User: The target is a DUF3081 family protein, or possibly one domain of it.

Target sequence: MDNKLTIKEFLRVFDCVRSSGKLLDNRYVLDEISAWHDYDGYTCWLGYKDVTVTLMFHGSLKIEFDKSSNYSDFTNQCLAMITANHSVKES

Starting antibody Fv, each chain numbered sequentially: VH: EVQLVESGAEVKKPGASVKVSCKASGYTIGDYELTWVRQAPGQGLEWMGWILSKRGLTNYAQRLQGRVTMTTDTSTSTAYMELRSLRSDDTAVYYCARSPTFAELINPDTRYPWGQGTLVTVSS VL: DIQMTQSPSSLSASVGDRVTITCRASQSDNSIFNWYQQKPGKAPKLLISAAFFLQSGVPSRFSGSGSGTDFTLTISSLQPDDFATYYCQQDYNGPLTFGQGTKLEIK

Backbone model:
Amino acid sequence: MDNKLTIKEFLRVFDCVRSSGKLLDNRYVLDEISAWHDYDGYTCWLGYKDVTVTLMFHGSLKIEFDKSSNYSDFTNQCLAMITANHSVKES
Amino acid sequence: EVQLVESGAEVKKPGASVKVSCKASGYTIGDYELTWVRQAPGQGLEWMGWILSKRGLTNYAQRLQGRVTMTTDTSTSTAYMELRSLRSDDTAVYYCARSPTFAELINPDTRYPWGQGTLVTVSS
Amino acid sequence: DIQMTQSPSSLSASVGDRVTITCRASQSDNSIFNWYQQKPGKAPKLLISAAFFLQSGVPSRFSGSGSGTDFTLTISSLQPDDFATYYCQQDYNGPLTFGQGTKLEIK
């Protein structure tokens, strides 16, 4: 679990993609990471290639992918995105 | 403007039940999660449970399992929390609160009201 | 199953002080962590969600930090309006748990 994305990290990436990304087909996209939510906002997703990460209502993260290299790339991109925007969100 | 208004204070005897209502205005009660929290006099906050009627989901605190039921009535825009087999240590102020969605956590303009609280006193 | 240890239980401080309140969760690496403020006779108010997001209308002197099991609420320069009781709260797969609270009083 050492390279697992946390819920805090998920939400920070989700916020970055929603606030700075472009809206394409009901999904926000930034740096090949997509973010969307269901009709009521209690389920949220991040997507990257074959990687889909689901934040379930009051639940944990559900991580789905075919190629583990894509998941490794995804987590690295997420951490880079958070690091680049960390000081902007802090007051 | 979104508001939650709770029913009035109640005095109950041990072994009775209480049903606290929480009336919503400005939104549809069952479309968003509602959380019930209680606070005994001079004590901290204790989570009781949450309900999201639109998804048919509930979750009750383990200490209250079997004694609590949470429901909504969309036609009257009212939520209910019923606590059965009351004991003196159930004396508390009972709050309902609308919780933000995950998608709403990044929207600083969204407000999530609490009810004013309902005092339930259980005494013999 | 989840336990939240909040410290200190009470704190006396002066206007202008930097105040730090901490919470430790018994299990946390896949959870949501929030901070609430409560004034006497009033309902609690959400200050910080998911250990990071400052809620609308909350002054920027409030901030949240931490990860894993250790979380901190900081008030950078205490104001008269900040004297209240503060609660941490964890959502671990649905069940919510509050810390016991920290009463912040004027010195």

None of these binders has been made or tested, so all structures and binding effects are predictions.

What happens with heavy L52N, heavy S99Y and light D29E?

Advisor: The variant scores below the starting design. In CDR-H2, heavy Leu52 lies against target Tyr42 and Phe57, while polar Asn keeps only Phe57. Heavy Tyr99 reaches target Tyr42 and His58, but heavy Ala103 loses its backbone hydrogen bond to target Gly41. Light 29 makes no lasting contact either way.

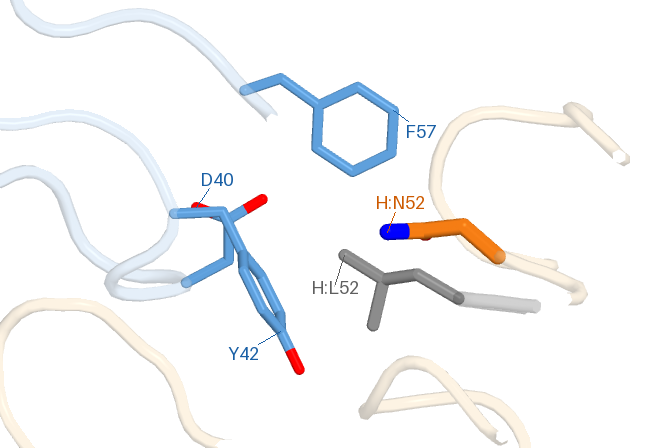
Heavy L52N near target Asp40, Tyr42 and Phe57, with the old side chain gray, the new one orange and the target's residues blue. In every panel, a dashed line is a polar contact in that particular model; the discussion ignores those that don't recur across predictions.

User: And heavy L52V, heavy T101E and light A50Y?

Advisor: Computed binding goes down sharply, and the variant cannot be placed reliably. In CDR-H3, heavy Thr101 sits against target Gly41 and Tyr42, so Glu might be repelled by neighboring target Asp40, though that is conjecture.

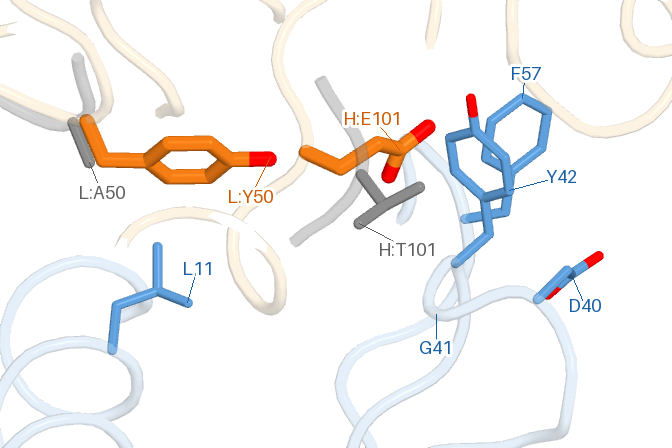
Heavy T101E and light A50Y, laid onto the earlier design's pose, near target Leu11, Asp40, Gly41 and Tyr42.

User: What about heavy R55K, light F53D and light G94K?

Advisor: The set is computed to be unfavorable. Heavy Lys55 preserves the salt bridges to target Asp38 and Asp40, so the light chain is the likelier cause. Asp53 gives up the Phe ring's packing on target Leu11, Arg12 and Asp15, and Lys94 loses a backbone hydrogen bond to target His58.

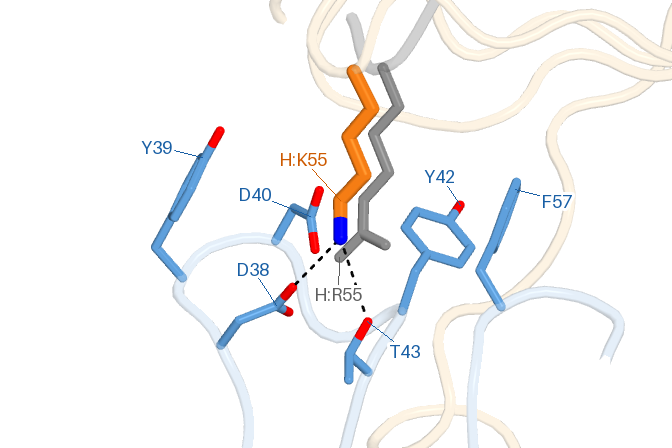
Heavy R55K beside target Asp38, Asp40 and Thr43.

User: How do heavy R55F, heavy T101I and light G94P fare?

Advisor: They score far below the starting design, with no trustworthy pose. Phe cannot form heavy Arg55's salt bridges, and Pro restricts a backbone that bonded to target His58, but no single edit can be blamed.

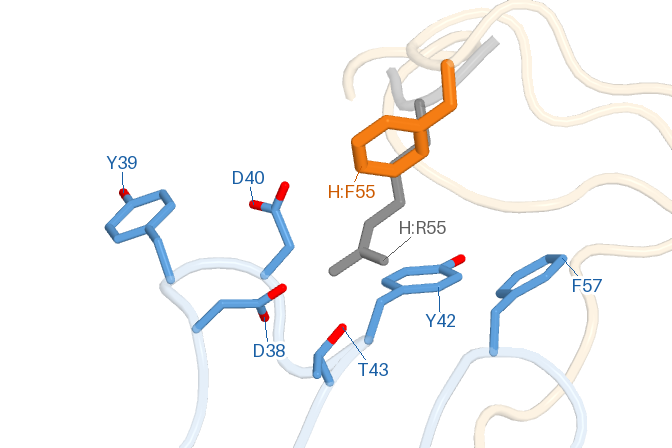
Heavy R55F beside target Asp38, Asp40 and Thr43.

User: What do heavy F102L and A103Y do?

Advisor: Computed binding goes up, making this the current lead. In CDR-H3, Leu102 keeps the backbone bond to target Gly41 and the packing on Leu55, trading Cys44 for Tyr42 and Met56. Heavy Tyr103 extends beyond target His37 to Phe14 and Arg18. The pair probably fills this largely nonpolar patch more fully.

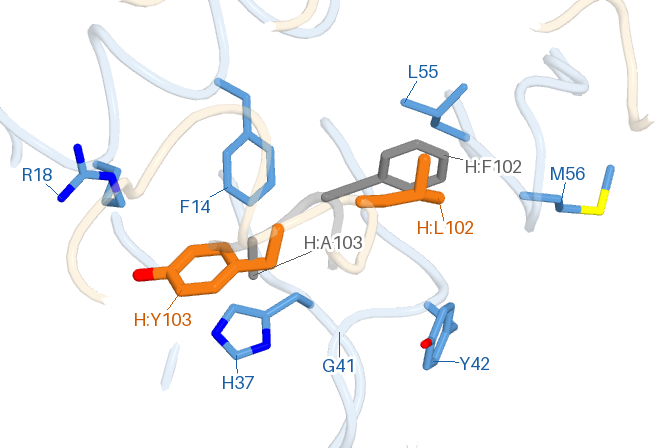
Heavy F102L and A103Y among target Phe14, Arg18, His37, Tyr42, Leu55 and Met56.

User: And heavy E33I with heavy T101Y?

Advisor: The pair is computed to be strongly unfavorable. In CDR-H1, Ile33 cannot make Glu's hydrogen bond to target His58, and heavy Trp50 loses its bond to that residue too. Heavy Tyr101 gains one to the backbone of target Asp40, but heavy Lys54's salt bridge to Asp40 disappears.

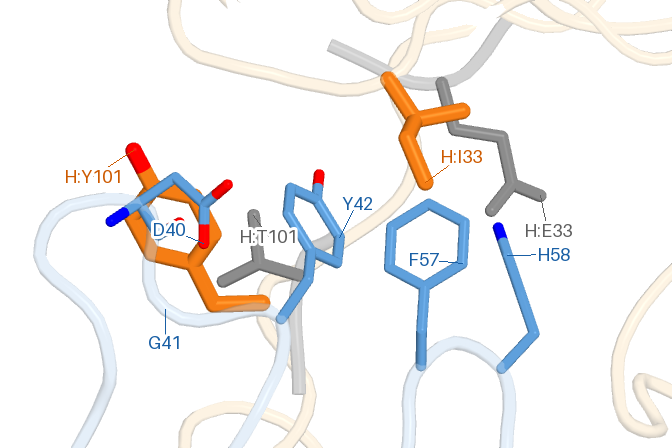
Heavy E33I and T101Y near target Asp40, Tyr42 and His58.

User: What about heavy L105V, light N30S and light G94A?

Advisor: This scores far below the current lead. In CDR-L1, shorter Ser30 only grazes target Ile7, where Asn packed, and light Ala94 loses a faint contact with target His58. Heavy 105 still just brushes target Leu11. These small changes hardly explain so large a drop.

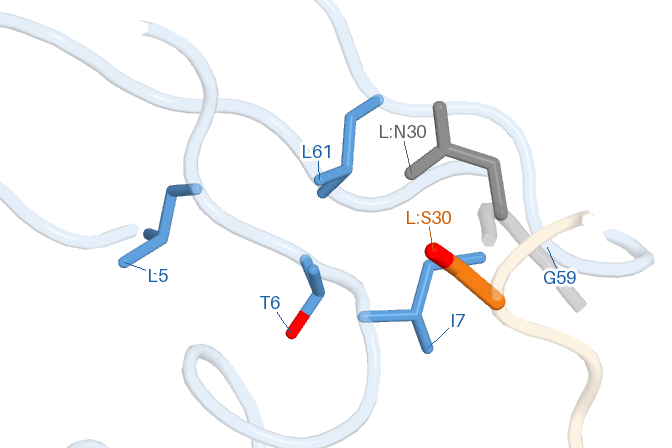
Light N30S near target Leu5, Thr6 and Ile7.

User: How about heavy Y32R, Y103I and Y112V?

Advisor: The variant scores above the current lead and replaces it. Heavy Arg32 hydrogen-bonds to target Tyr42, which the old Tyr only skimmed. Heavy Ile103 keeps target Phe14 and His37 and adds Cys44, while losing Arg18 and the backbone bond to Gly41. Heavy 112 has no stable contact. The new hydrogen bond and compact nonpolar packing may both help.

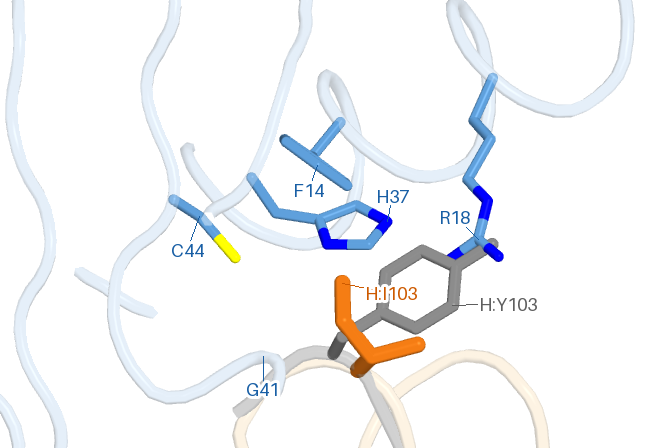
Heavy Y103I among target Phe14, Arg18, His37, Gly41 and Cys44.

User: And heavy R55F, heavy T101N and light D29S?

Advisor: These are computed to be favorable and carry forward into the current lead. Heavy Asn101 retains the packing on target Gly41 and Tyr42 and adds a hydrogen bond to the Asp40 backbone. Light Ser29 stays off the target, but neighboring Asn30 gains a bond to the backbone of target Ile7. Heavy Phe55 abandons both salt bridges, so they appear dispensable here.

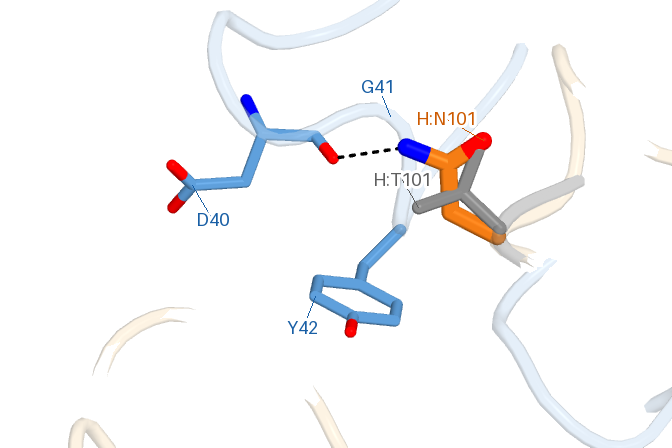
Heavy T101N beside target Asp40, Gly41 and Tyr42.

User: What happens with heavy N101V, heavy I103Y and light F52Y?

Advisor: Computed binding goes down steeply. Heavy Val101 has no polar side chain to bond with target Asp40, and heavy Arg32 loses its bond to target Tyr42. Heavy Tyr103 regains target Arg18, while light Tyr52 packs on target Lys8 and Arg12 as Phe did. The lost bonds are plausible causes.

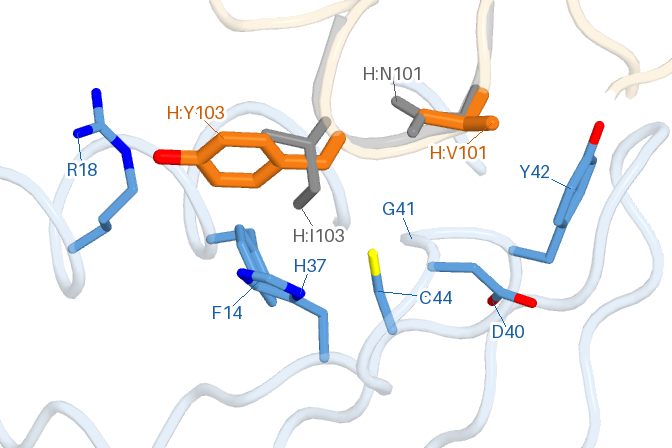
Heavy I103Y and N101V near target Phe14, Arg18, His37, Asp40 and Tyr42.

User: And heavy L57V, heavy N101T and light G94K?

Advisor: They score well below the current lead. Heavy Val57 packs closer to target Phe57, but heavy Thr101 drops the bond to target Asp40, and light Lys94 loses touch with target His58. Light Asn30 also loses a bond to target Leu5, so the cost may be shared.

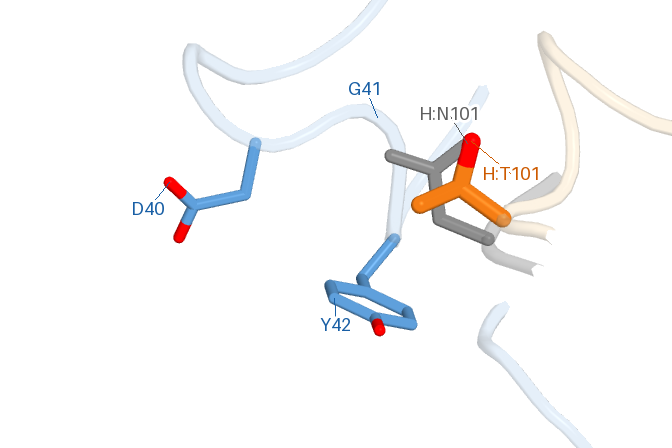
Heavy N101T next to target Asp40, Gly41 and Tyr42.

User: What about heavy L52F, I103E and I106L?

Advisor: The combination is computed to be highly unfavorable. Heavy Glu103 gives up the packing on target Phe14 and His37, probably because a charge suits that surface poorly. Heavy Phe52 loses target Phe57, and heavy Leu106 trades packing on target Asp15 for a bond to Arg18.

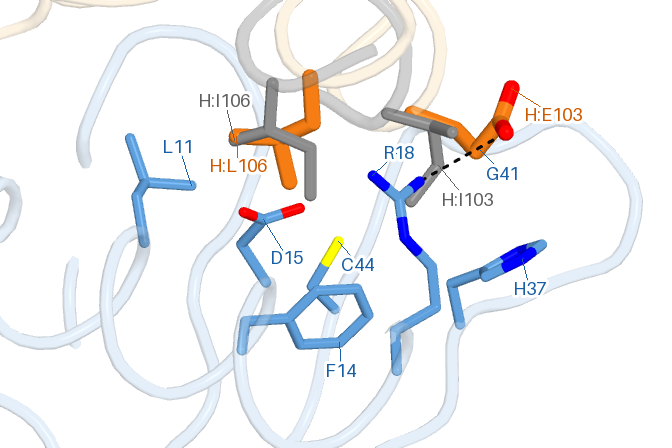
Heavy I106L and I103E near target Phe14, Asp15, Arg18 and His37.

User: How do heavy N101V, heavy L102S and light F52Y fare?

Advisor: Computed binding goes down a long way, and the pose is uncertain. Heavy Leu102 nestles among target Tyr42 to Cys44 and Leu55 to Phe57, a space that small, polar Ser is unlikely to fill. Heavy Val101 also removes the amide that bonded to target Asp40.

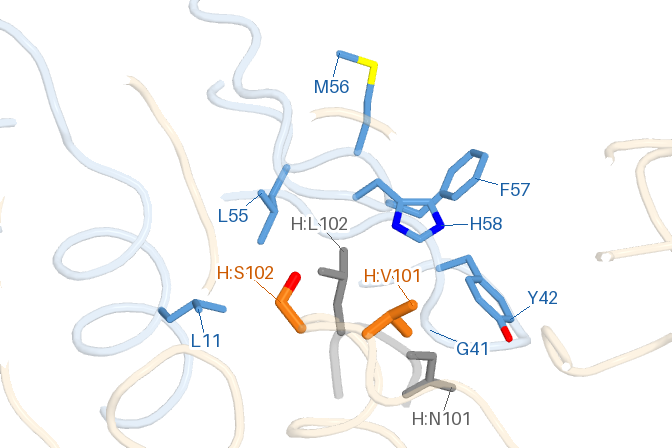
Heavy L102S and N101V near target Gly41, Tyr42, Leu55, Met56 and Phe57.

User: And heavy F55G, light N30S and light G94R?

Advisor: The variant scores far below the current lead. Light Asn30 bonds to the backbone of target Leu5 and Ile7, whereas Ser merely packs on Ile7, perhaps being too short to bridge them. Heavy Gly55 and light Arg94 each lose only marginal contacts.

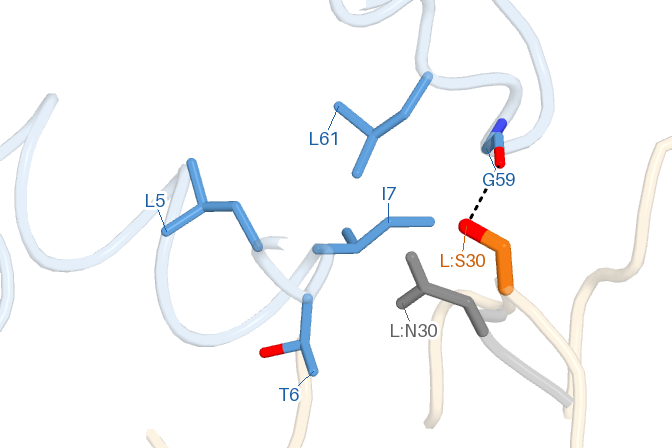
Light N30S beside target Leu5, Thr6 and Ile7.

User: What about heavy E33Q, heavy I103S and light N30T?

Advisor: These are computed to be very unfavorable, and no dependable pose emerges. They remove a charge beside target His58, nonpolar bulk against target Phe14 and the amide that bonds to target Leu5 and Ile7. Any of these could matter.

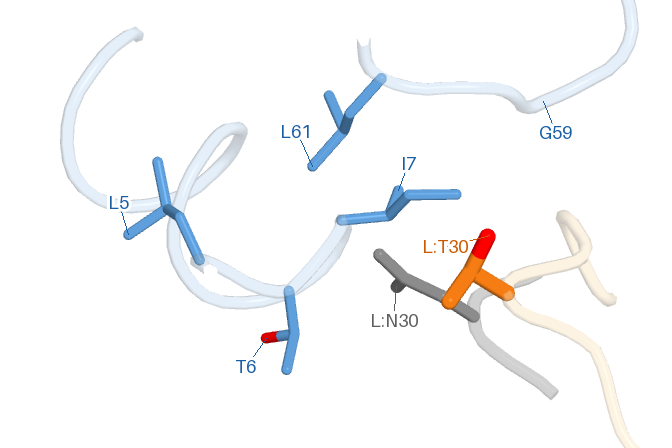
Light N30T near target Leu5, Thr6 and Ile7.

User: And heavy E33V, heavy L57R and light D91E?

Advisor: Computed binding goes down. Heavy Val33 and Arg57 both pack on target Phe57, and light Glu91 keeps Asp's hydrogen bond to target His58. Val33 cannot supply its own bond to His58, however, which may outweigh the added packing.

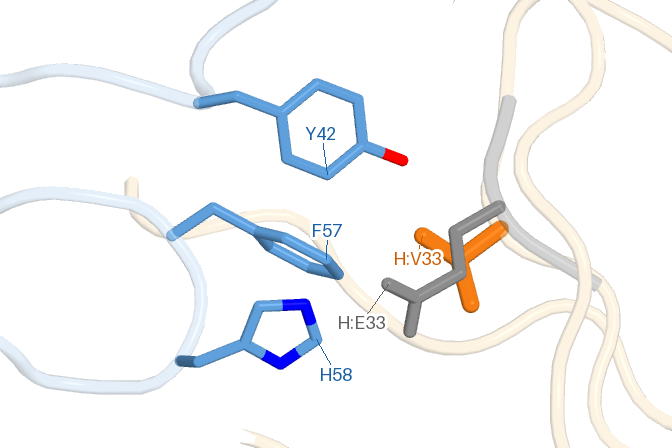
Heavy E33V beside target Tyr42, Phe57 and His58.

User: What do light I32V and F52Y do?

Advisor: The variant scores about level with the current lead, which stays. Light Tyr52 keeps the ring against target Lys8 and Arg12. Smaller light Val32 loses target His58 and Gly59 and only brushes Ile7, with no evident net cost. This suggests F52Y was not the main problem in earlier variants.

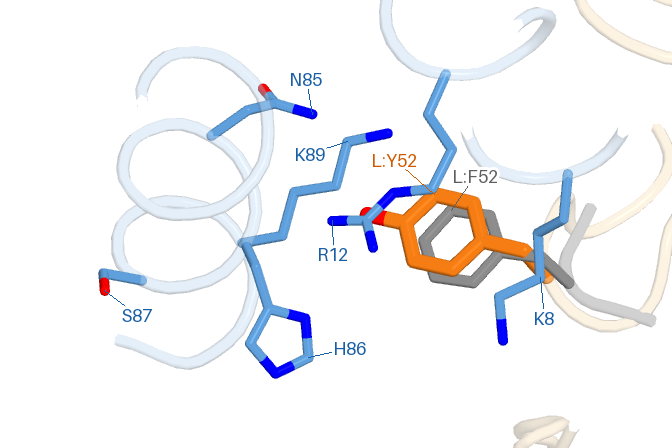
Light F52Y beside target Lys8 and Arg12.

User: And heavy L57I, heavy I106L and light N30I?

Advisor: They score below the current lead. Light Ile30 still packs on target Ile7 but cannot form Asn's hydrogen bonds, a likely cost. Heavy Leu106 keeps target Leu11, Phe14 and Asp15, while heavy Ile57 loses a faint contact with target Phe57.

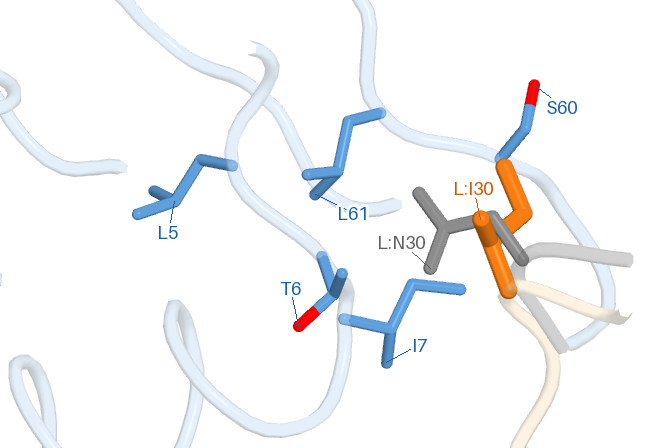
Light N30I near target Leu5, Thr6 and Ile7.

User: Which design is best overall?

Advisor: The current lead, with heavy Y32R, R55F, T101N, F102L, A103I and Y112V plus light D29S. It scores far above the starting design, and its interface is predicted with confidence.

Final sequence: VH: EVQLVESGAEVKKPGASVKVSCKASGYTIGDRELTWVRQAPGQGLEWMGWILSKFGLTNYAQRLQGRVTMTTDTSTSTAYMELRSLRSDDTAVYYCARSPNLIELINPDTRVPWGQGTLVTVSS VL: DIQMTQSPSSLSASVGDRVTITCRASQSSNSIFNWYQQKPGKAPKLLISAAFFLQSGVPSRFSGSGSGTDFTLTISSLQPDDFATYYCQQDYNGPLTFGQGTKLEIK

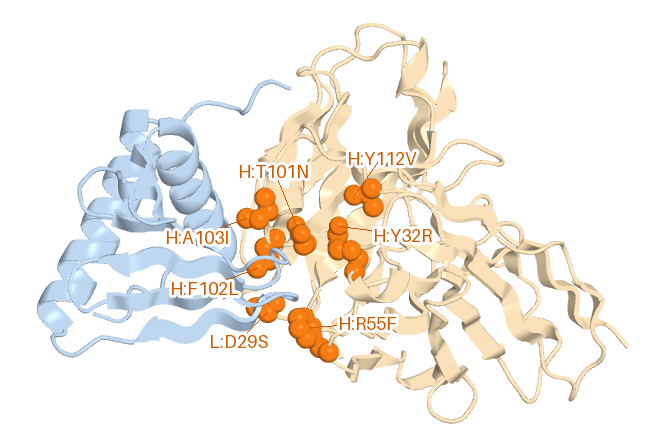
The whole final complex, with the target pale blue, the binder pale orange and side chains that differ from the start as orange spheres.

User: What does this target want from a binder?

Advisor: The predictions favor a nonpolar CDR-H3 tip surrounded by hydrogen bonds, although no edit was tested alone. Heavy Leu102 fills the patch around target Leu55 and Met56, while heavy Ile103 and Ile106 cover target Phe14. Heavy Asn101 bonds to the backbone of target Asp40. Tyr made that bond too in a losing variant, so a compact amide may fit best.

Target His58 takes hydrogen bonds from heavy Glu33, heavy Trp50 and light Asp91. Target Tyr42 pairs with heavy Arg32 and Leu52. Light Asn30 holds the backbone of target Leu5 and Ile7, and rings at light 52 and 53 lie against the helix carrying target Arg12.

The predictions argue against Ser at heavy 102, and Ser or Glu at heavy 103. They also disfavor replacing heavy Glu33, heavy Leu52, light Asn30 or light Gly94, since every variant that did so scores below the design it came from.